A phenylalanine on one of the target's helices lies at the heart of this site, among leucine, isoleucine and alanine neighbours. Beside this nonpolar patch run tyrosine-bearing strands and a more polar helix. The target is a LysR family substrate-binding domain-containing protein from Streptomyces, possibly just one domain of it.

Target sequence: MDVAYVRRPVQEDGLELRPLYREPRVAMLPDGHRLAGKQEVSLADLDGETWLHYADPRPGDLPIRTIEEKFECVAAGTAITLVPRSVAEQYSRPDISYVPVTDAEPDQVLLAWAAGRPSPLITAFVDAAQSLG

Starting binder, an 82-residue minibinder: DLNGPFTVYIFINGYKILLGRTPRFVDGKLYTHFLLAFENKKGKYVFAEILYDKKKKIFFHRKTGEKFKTLEEAIKDVVKRN

The binder lays a four-stranded sheet across the site and meets that phenylalanine, target F125, with its L18, L35 and A37. Every structure and binding outcome here is a prediction from a computed model, and none is measured. Each candidate carries substitutions in the binder and is compared with the baseline, the best design up to that point.

## Candidate 1: positions 22 and 38

Q: Is predicted binding preserved, improved, or reduced following T22->I/F38->H?

A: Improved. On the binder's second strand, T22 rests against target Y5 and hydrogen-bonds to target Y21. Isoleucine gives up that bond but keeps the Y5 contact, and its larger nonpolar surface may suit the aromatic ring better. Position 38, on the third strand, only grazes target L121 before and after. Neither substitution can be credited alone, and both enter the baseline.

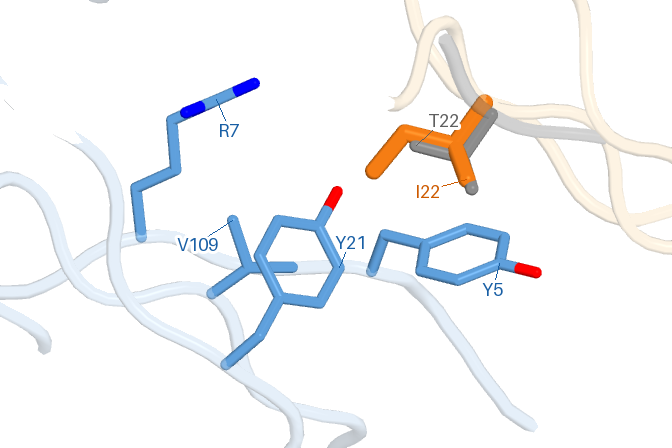
T22->I beside target Y5, R7, Y21 and V109, with the old side chain gray, the new one orange and target residues blue. The close-ups each come from a single predicted structure, whose polar contacts are dashed; the text counts only contacts that most of the models share.

## Candidate 2: position 49

Q: Which direction does modelled binding move with E49->K?

A: Sharply downward. Glutamate and lysine both lie against target L132 from the fourth strand, and binder T7 even gains contact with target F125. The contacts do not explain the drop, though the charge reversal may be responsible. The baseline keeps E49.

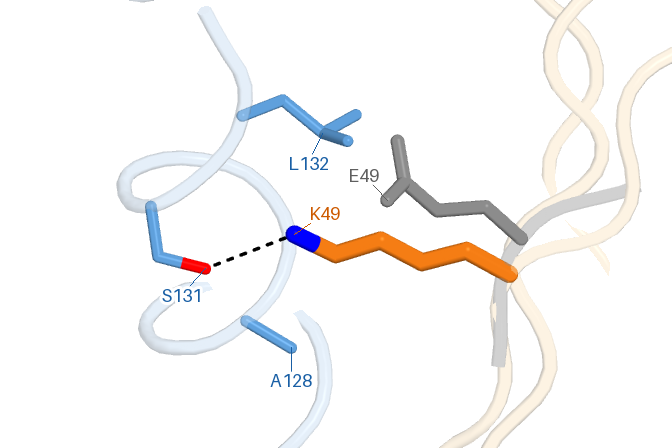
E49->K near target A128, S131 and L132.

## Candidate 3: positions 16, 19 and 22

Q: Any predicted binding penalty from K16->R/L19->M/I22->A?

A: Yes, a penalty. All three sit on the second strand. R16 loses the lysine's faint touch on target L121, while M19 brushes target F125 much as leucine does. A22 still meets target Y5, but with only a methyl group. Binder P23 shifts from target Q90 to S86, and binder T7 reaches target F125. Thinner cover of Y5 is a plausible cause, though not an isolated one. None is kept.

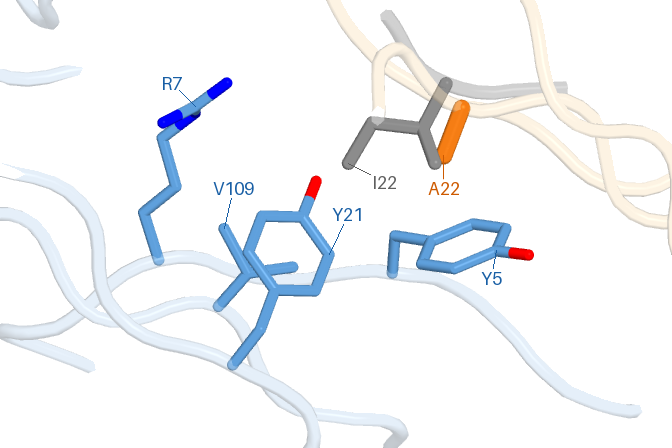
I22->A beside target Y5, R7, Y21 and V109.

## Candidate 4: positions 6, 30 and 35

Q: Might the F6->H/L30->Q/L35->Q variant be expected to bind the target more poorly?

A: Yes, far poorer binding is expected. The variant cannot be placed reliably on the target, so only the old contacts are known. On the third strand, L35 covers target F125, A128 and A129, and L30 leans on target E89. F6, on the first strand, hardly reaches target Y5. Polar glutamines probably serve poorly in place of the leucines, but the blame cannot be divided. The baseline stands.

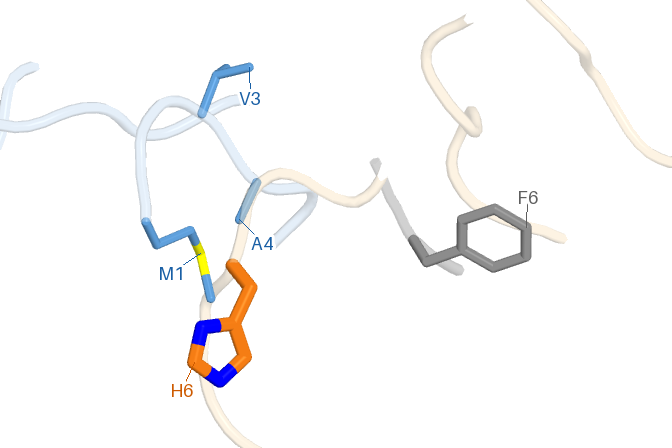
F6->H near target M1, V3 and A4, with the variant laid onto the earlier design's pose.

## Candidate 5: position 37

Q: Does A37->V preserve, improve, or reduce computed binding?

A: It improves it. From the third strand, alanine reaches only target F125, whereas valine also meets target L121 and A124. Binder F47 gains contact with target L132 as well. Valine favors strands, and its extra methyl groups seem to fill spare room against the nonpolar helix. V37 joins the baseline.

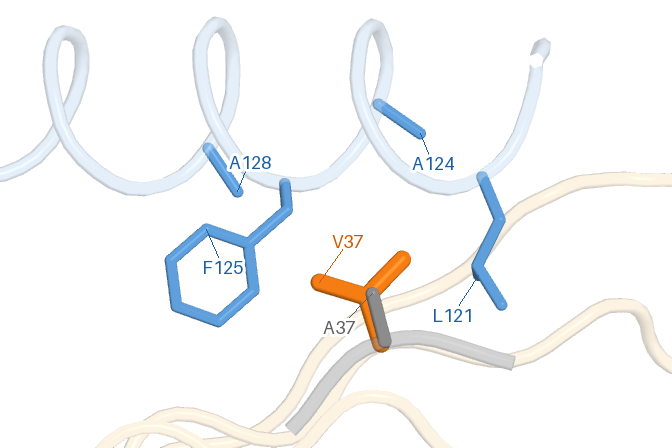
A37->V facing target L121, A124, F125 and A128.

## Candidate 6: positions 5, 7 and 22

Q: Which way does predicted binding move with P5->G/T7->I/I22->V?

A: Steeply downward. In the binder's opening loop, P5 rests on target Y5, which glycine scarcely reaches. On the first strand, T7 hydrogen-bonds to the backbone of target V3. Isoleucine has no hydroxyl for that bond, although it keeps touching target V3 and Y5 and adds A4 and F125. V22 stays against target Y5. The lost bond and a floppier loop are both plausible causes, and all three substitutions are dropped.

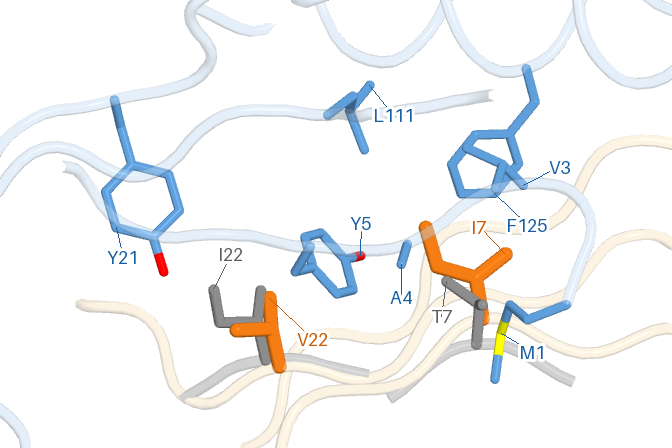
T7->I/I22->V among target residues including V3, A4, Y5, Y21 and F125.

## Candidate 7: positions 4, 6 and 8

Q: Any penalty to modelled binding from G4->K/F6->Y/V8->G?

A: None; it's a bonus. In the opening loop, K4 loses the glycine's marginal contact with target Y91. On the first strand, Y6 skims target Y5 as phenylalanine does, and position 8 has no lasting target contact in either form. Nearby, binder N3 now lies against target Q90 and makes a backbone hydrogen bond with it. The benefit may therefore be indirect, through a repositioned loop. All three are carried forward, their separate roles unknown.

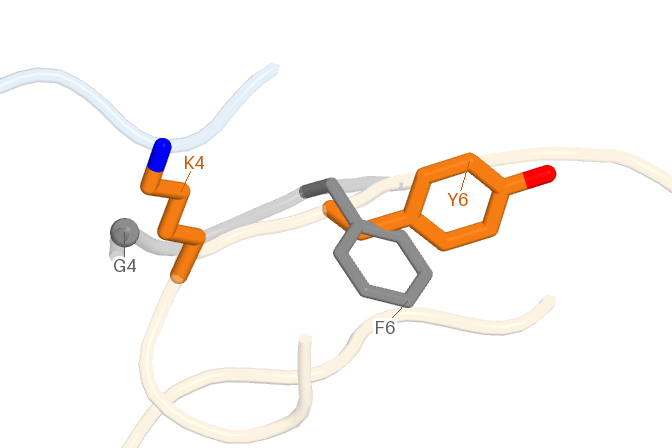
G4->K/F6->Y, with no target residue close enough to be drawn.

## Candidate 8: positions 5 and 23

Q: Might the P5->V/P23->L variant be expected to bind more weakly?

A: Yes, weaker binding is expected. V5 in the loop still meets target Y5, and L23 on the second strand still meets target Q90, but binder N3 loses its backbone hydrogen bond to Q90. Proline restricts the backbone, so one or both prolines may help hold this region in shape. The baseline retains them.

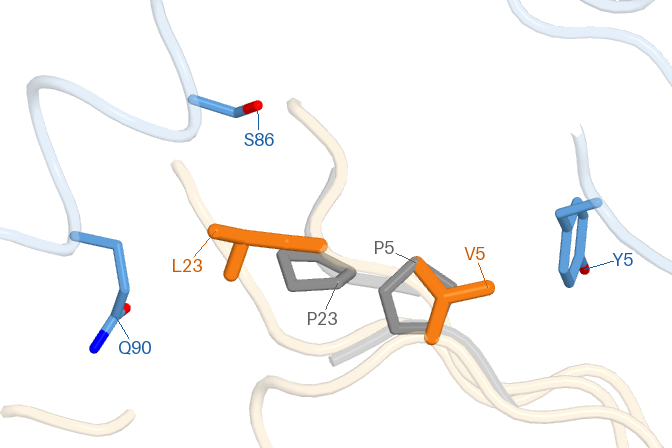
P5->V/P23->L near target Y5, S86 and Q90.

## Candidate 9: position 30

Q: Is predicted binding preserved, improved, or reduced following L30->K?

A: Greatly reduced. Leucine nestles against target S86 and E89, and lysine trades this for a salt bridge to E89. Binder N3 loses its bond to target Q90, while binder P23 and L18 slip off target Q90 and V3 respectively. Binder I22 and L35 newly reach target Y21 and L132. The interface appears to shift, and the salt bridge, which must compete with water, seems not to repay the lost packing. L30 stays.

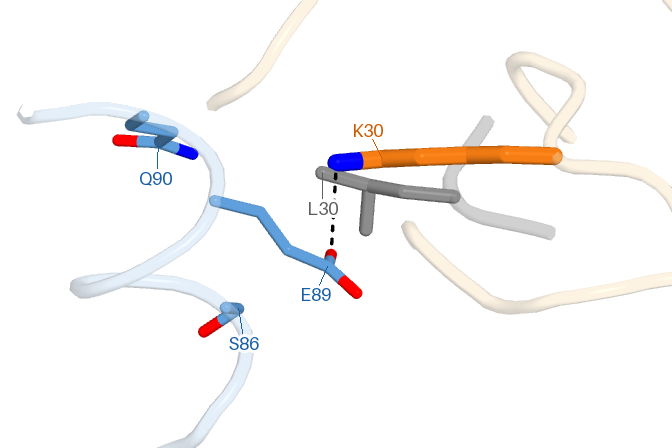
L30->K beside target S86, E89 and Q90.

## Candidate 10: positions 18 and 20

Q: Which direction does computed binding take with L18->A/G20->A?

A: Downward. From the second strand, L18 reaches into the cluster of target V3, L121, I122 and F125. Alanine keeps L121 and F125 and picks up M1, but loses V3 and I122. A20 firms up the glycine's slight contacts with target Y5 and F125. Elsewhere, binder Y9 gains target M1, and binder N3 no longer leans on target Q90. The likeliest cost is the space left by the leucine, though the pair is only tested together. Neither is kept.

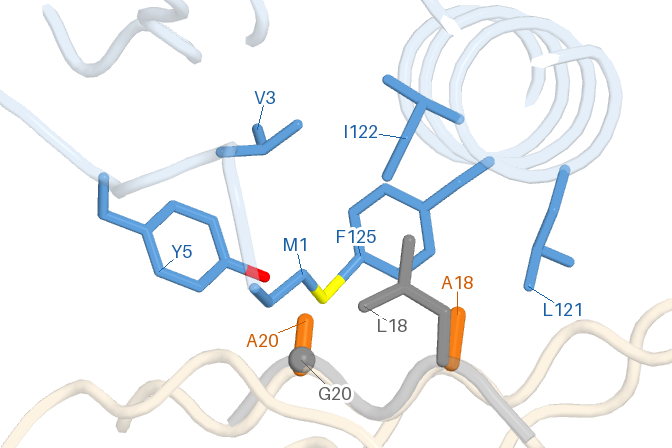
L18->A/G20->A among target M1, V3, Y5, L121, I122 and F125.

## Candidate 11: positions 6, 45 and 47

Q: Any predicted binding penalty from Y6->M/Y45->A/F47->M?

A: Yes, a heavy one. On the fourth strand, Y45 spreads over target P120, L121 and A124, whereas alanine only brushes A124. M47 holds target A128 but loses the phenylalanine's contact with target L132. Position 6 remains marginal. Among other shifts, binder K16 leaves target L121, and the N3 bond and P23 contact with target Q90 disappear. Removing broad aromatic cover from the nonpolar helix probably accounts for much of the loss. The baseline is unchanged.

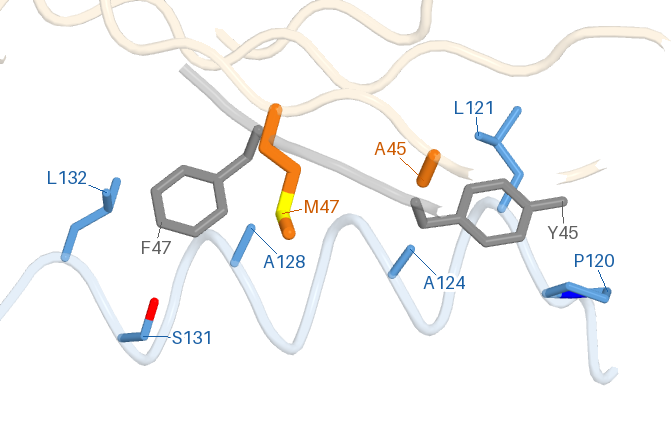
Y45->A/F47->M along target P120, L121, A124, A128 and L132.

## Candidate 12: position 22

Q: Might the I22->E variant be expected to bind the target more poorly?

A: Yes, poorer binding is expected. Glutamate touches target Y5 and Y21 and restores a hydrogen bond to Y21. Binder L35 gains target L132, but binder N3 loses its bond to target Q90. Tucking a charge between aromatic rings may cost more in lost hydration than the new bond returns. I22 remains.

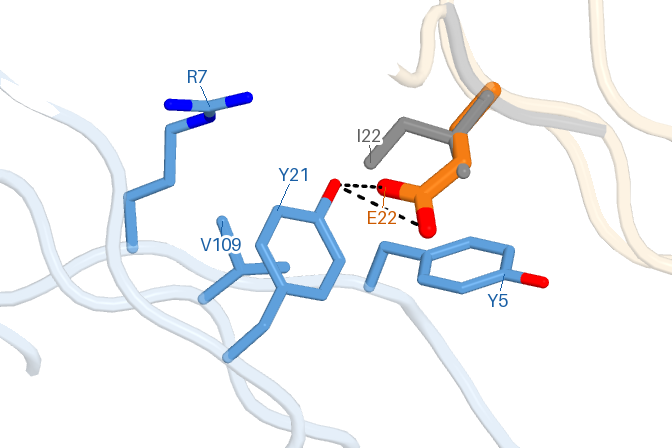
I22->E beside target Y5, R7, Y21 and V109.

## Candidate 13: positions 3 and 21

Q: Is modelled binding preserved, improved, or reduced following N3->D/R21->K?

A: Preserved. In the opening loop, D3 keeps the backbone hydrogen bond to target Q90 but loses the asparagine's packing against Q90 and Y91. On the second strand, lysine is as peripheral to target Y5 as arginine is. Those loop contacts appear to be dispensable. With no clear gain, the baseline stands.

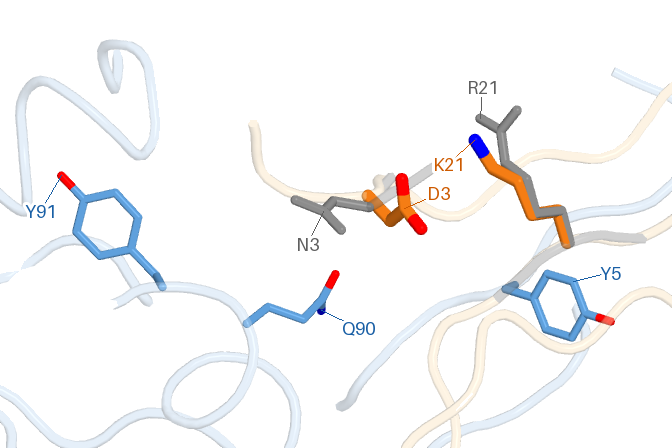
N3->D/R21->K near target Y5, Q90 and Y91.

## Candidate 14: position 3

Q: Which direction does predicted binding move with N3->H?

A: Nowhere; it stays about flat. Histidine still lies against target Q90 and Y91, and exchanges the backbone hydrogen bond to Q90 for a hydrogen bond to Y91. This position seems to accept several polar arrangements, so the Q90 bond is probably not essential in itself. The baseline keeps N3.

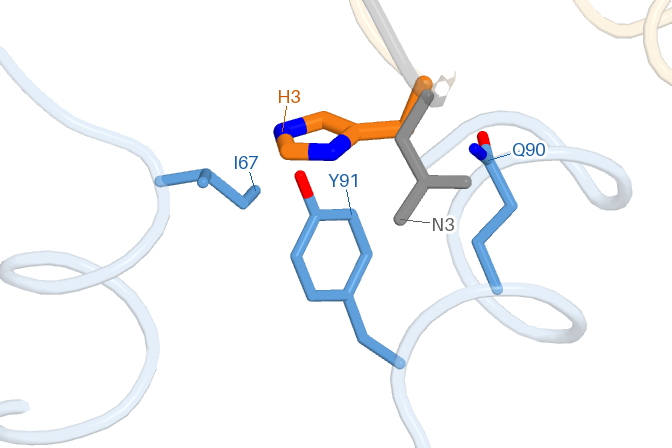
N3->H near target I67, Q90 and Y91.

## Candidate 15: position 22

Q: Any computed binding penalty from I22->F?

A: None, and no bonus either. Phenylalanine extends beyond target Y5 to R7, Y21 and V109, and binder P23 gains a backbone hydrogen bond to target Y21. However, binder P5 loses its hold on target Y5, so gains and losses may cancel. The position evidently has room for a ring, but I22 is retained.

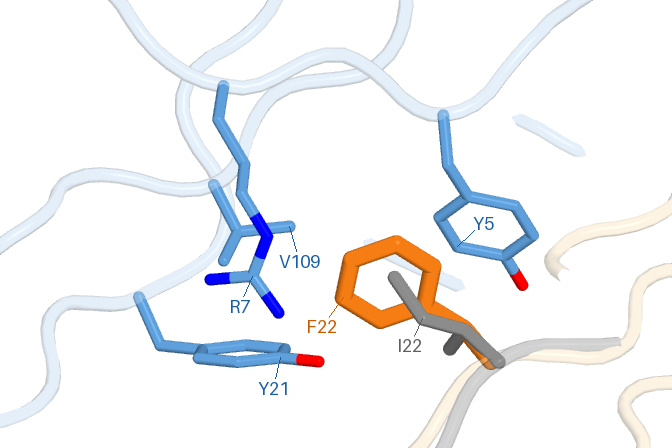
I22->F beside target Y5, R7, Y21 and V109.

## Candidate 16: position 7

Q: Might the T7->Y variant be expected to bind less well?

A: Yes, much less well in the model. Tyrosine touches target V3 and A4, but loses both the contact with target Y5 and the hydrogen bond to the V3 backbone. Its hydroxyl presumably sits too far out to replace threonine's. Isoleucine forfeits the same bond in candidate 6, which supports a need for a short hydrogen-bonding side chain here. T7 stays.

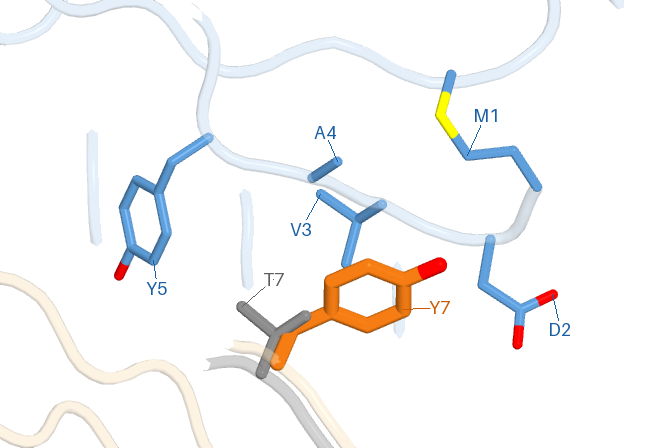
T7->Y beside target M1, D2, V3, A4 and Y5.

## Candidate 17: positions 18, 47 and 49

Q: Is predicted binding preserved, improved, or reduced following L18->E/F47->M/E49->N?

A: Greatly reduced. No dependable bound arrangement emerges, so the new contacts are unknown. In the baseline, L18 sits among target V3, L121, I122 and F125, F47 covers target A128 and L132, and E49 adjoins target L132. A charge in the nonpolar cluster around position 18 is the chief suspect, although the other substitutions may contribute. None is adopted.

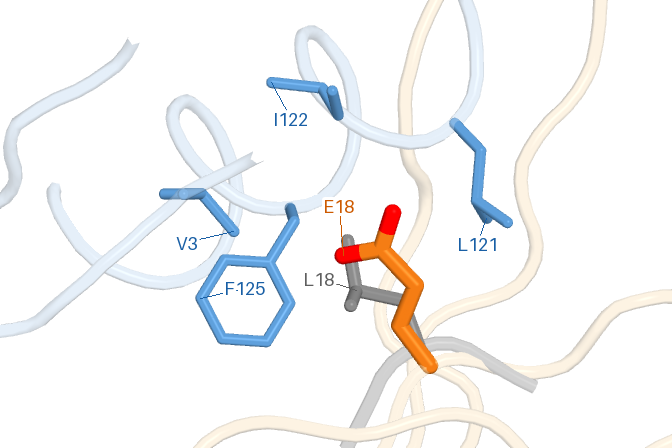
L18->E near target V3, L121, I122 and F125, with the variant laid onto the earlier design's pose.

## The final design

The best design overall is candidate 7, which carries G4->K/F6->Y/V8->G/T22->I/A37->V/F38->H relative to the start. It is predicted to bind far better than the starting binder, and its interface is modelled with confidence.

Final sequence: DLNKPYTGYIFINGYKILLGRIPRFVDGKLYTHFLLVHENKKGKYVFAEILYDKKKKIFFHRKTGEKFKTLEEAIKDVVKRN

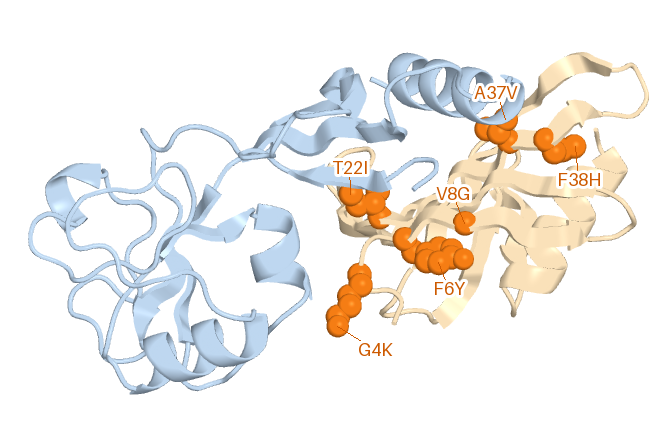
The whole final complex, with the target pale blue, the binder pale orange and the side chains that differ from the start as orange spheres.

## What this target wants

The predictions favor close nonpolar cover of the target helix running from P120 to L132. Binder L18, L35, V37, Y45 and F47 supply it, with leucines around target F125 and aromatic rings on either side. Valine over alanine at 37 is the one gain traced to a single substitution, while support for the other four positions comes from combined changes.

Along the target's strands, the models favor threonine at binder position 7, bonded to the backbone of target V3, and a sizeable nonpolar residue at 22, isoleucine or phenylalanine, against target Y5. They also prefer leucine to lysine at 30, against target S86 and E89, and glutamate to lysine at 49. Prolines at 5 and 23 appear worth keeping, whereas position 3 tolerates several polar side chains.

The predictions argue against shrinking the large nonpolar side chains, putting a bulky ring at 7, or introducing charge at 22, 30 and probably 18. In these models, a new salt bridge or hydrogen bond does not make up for giving away a well-placed nonpolar side chain.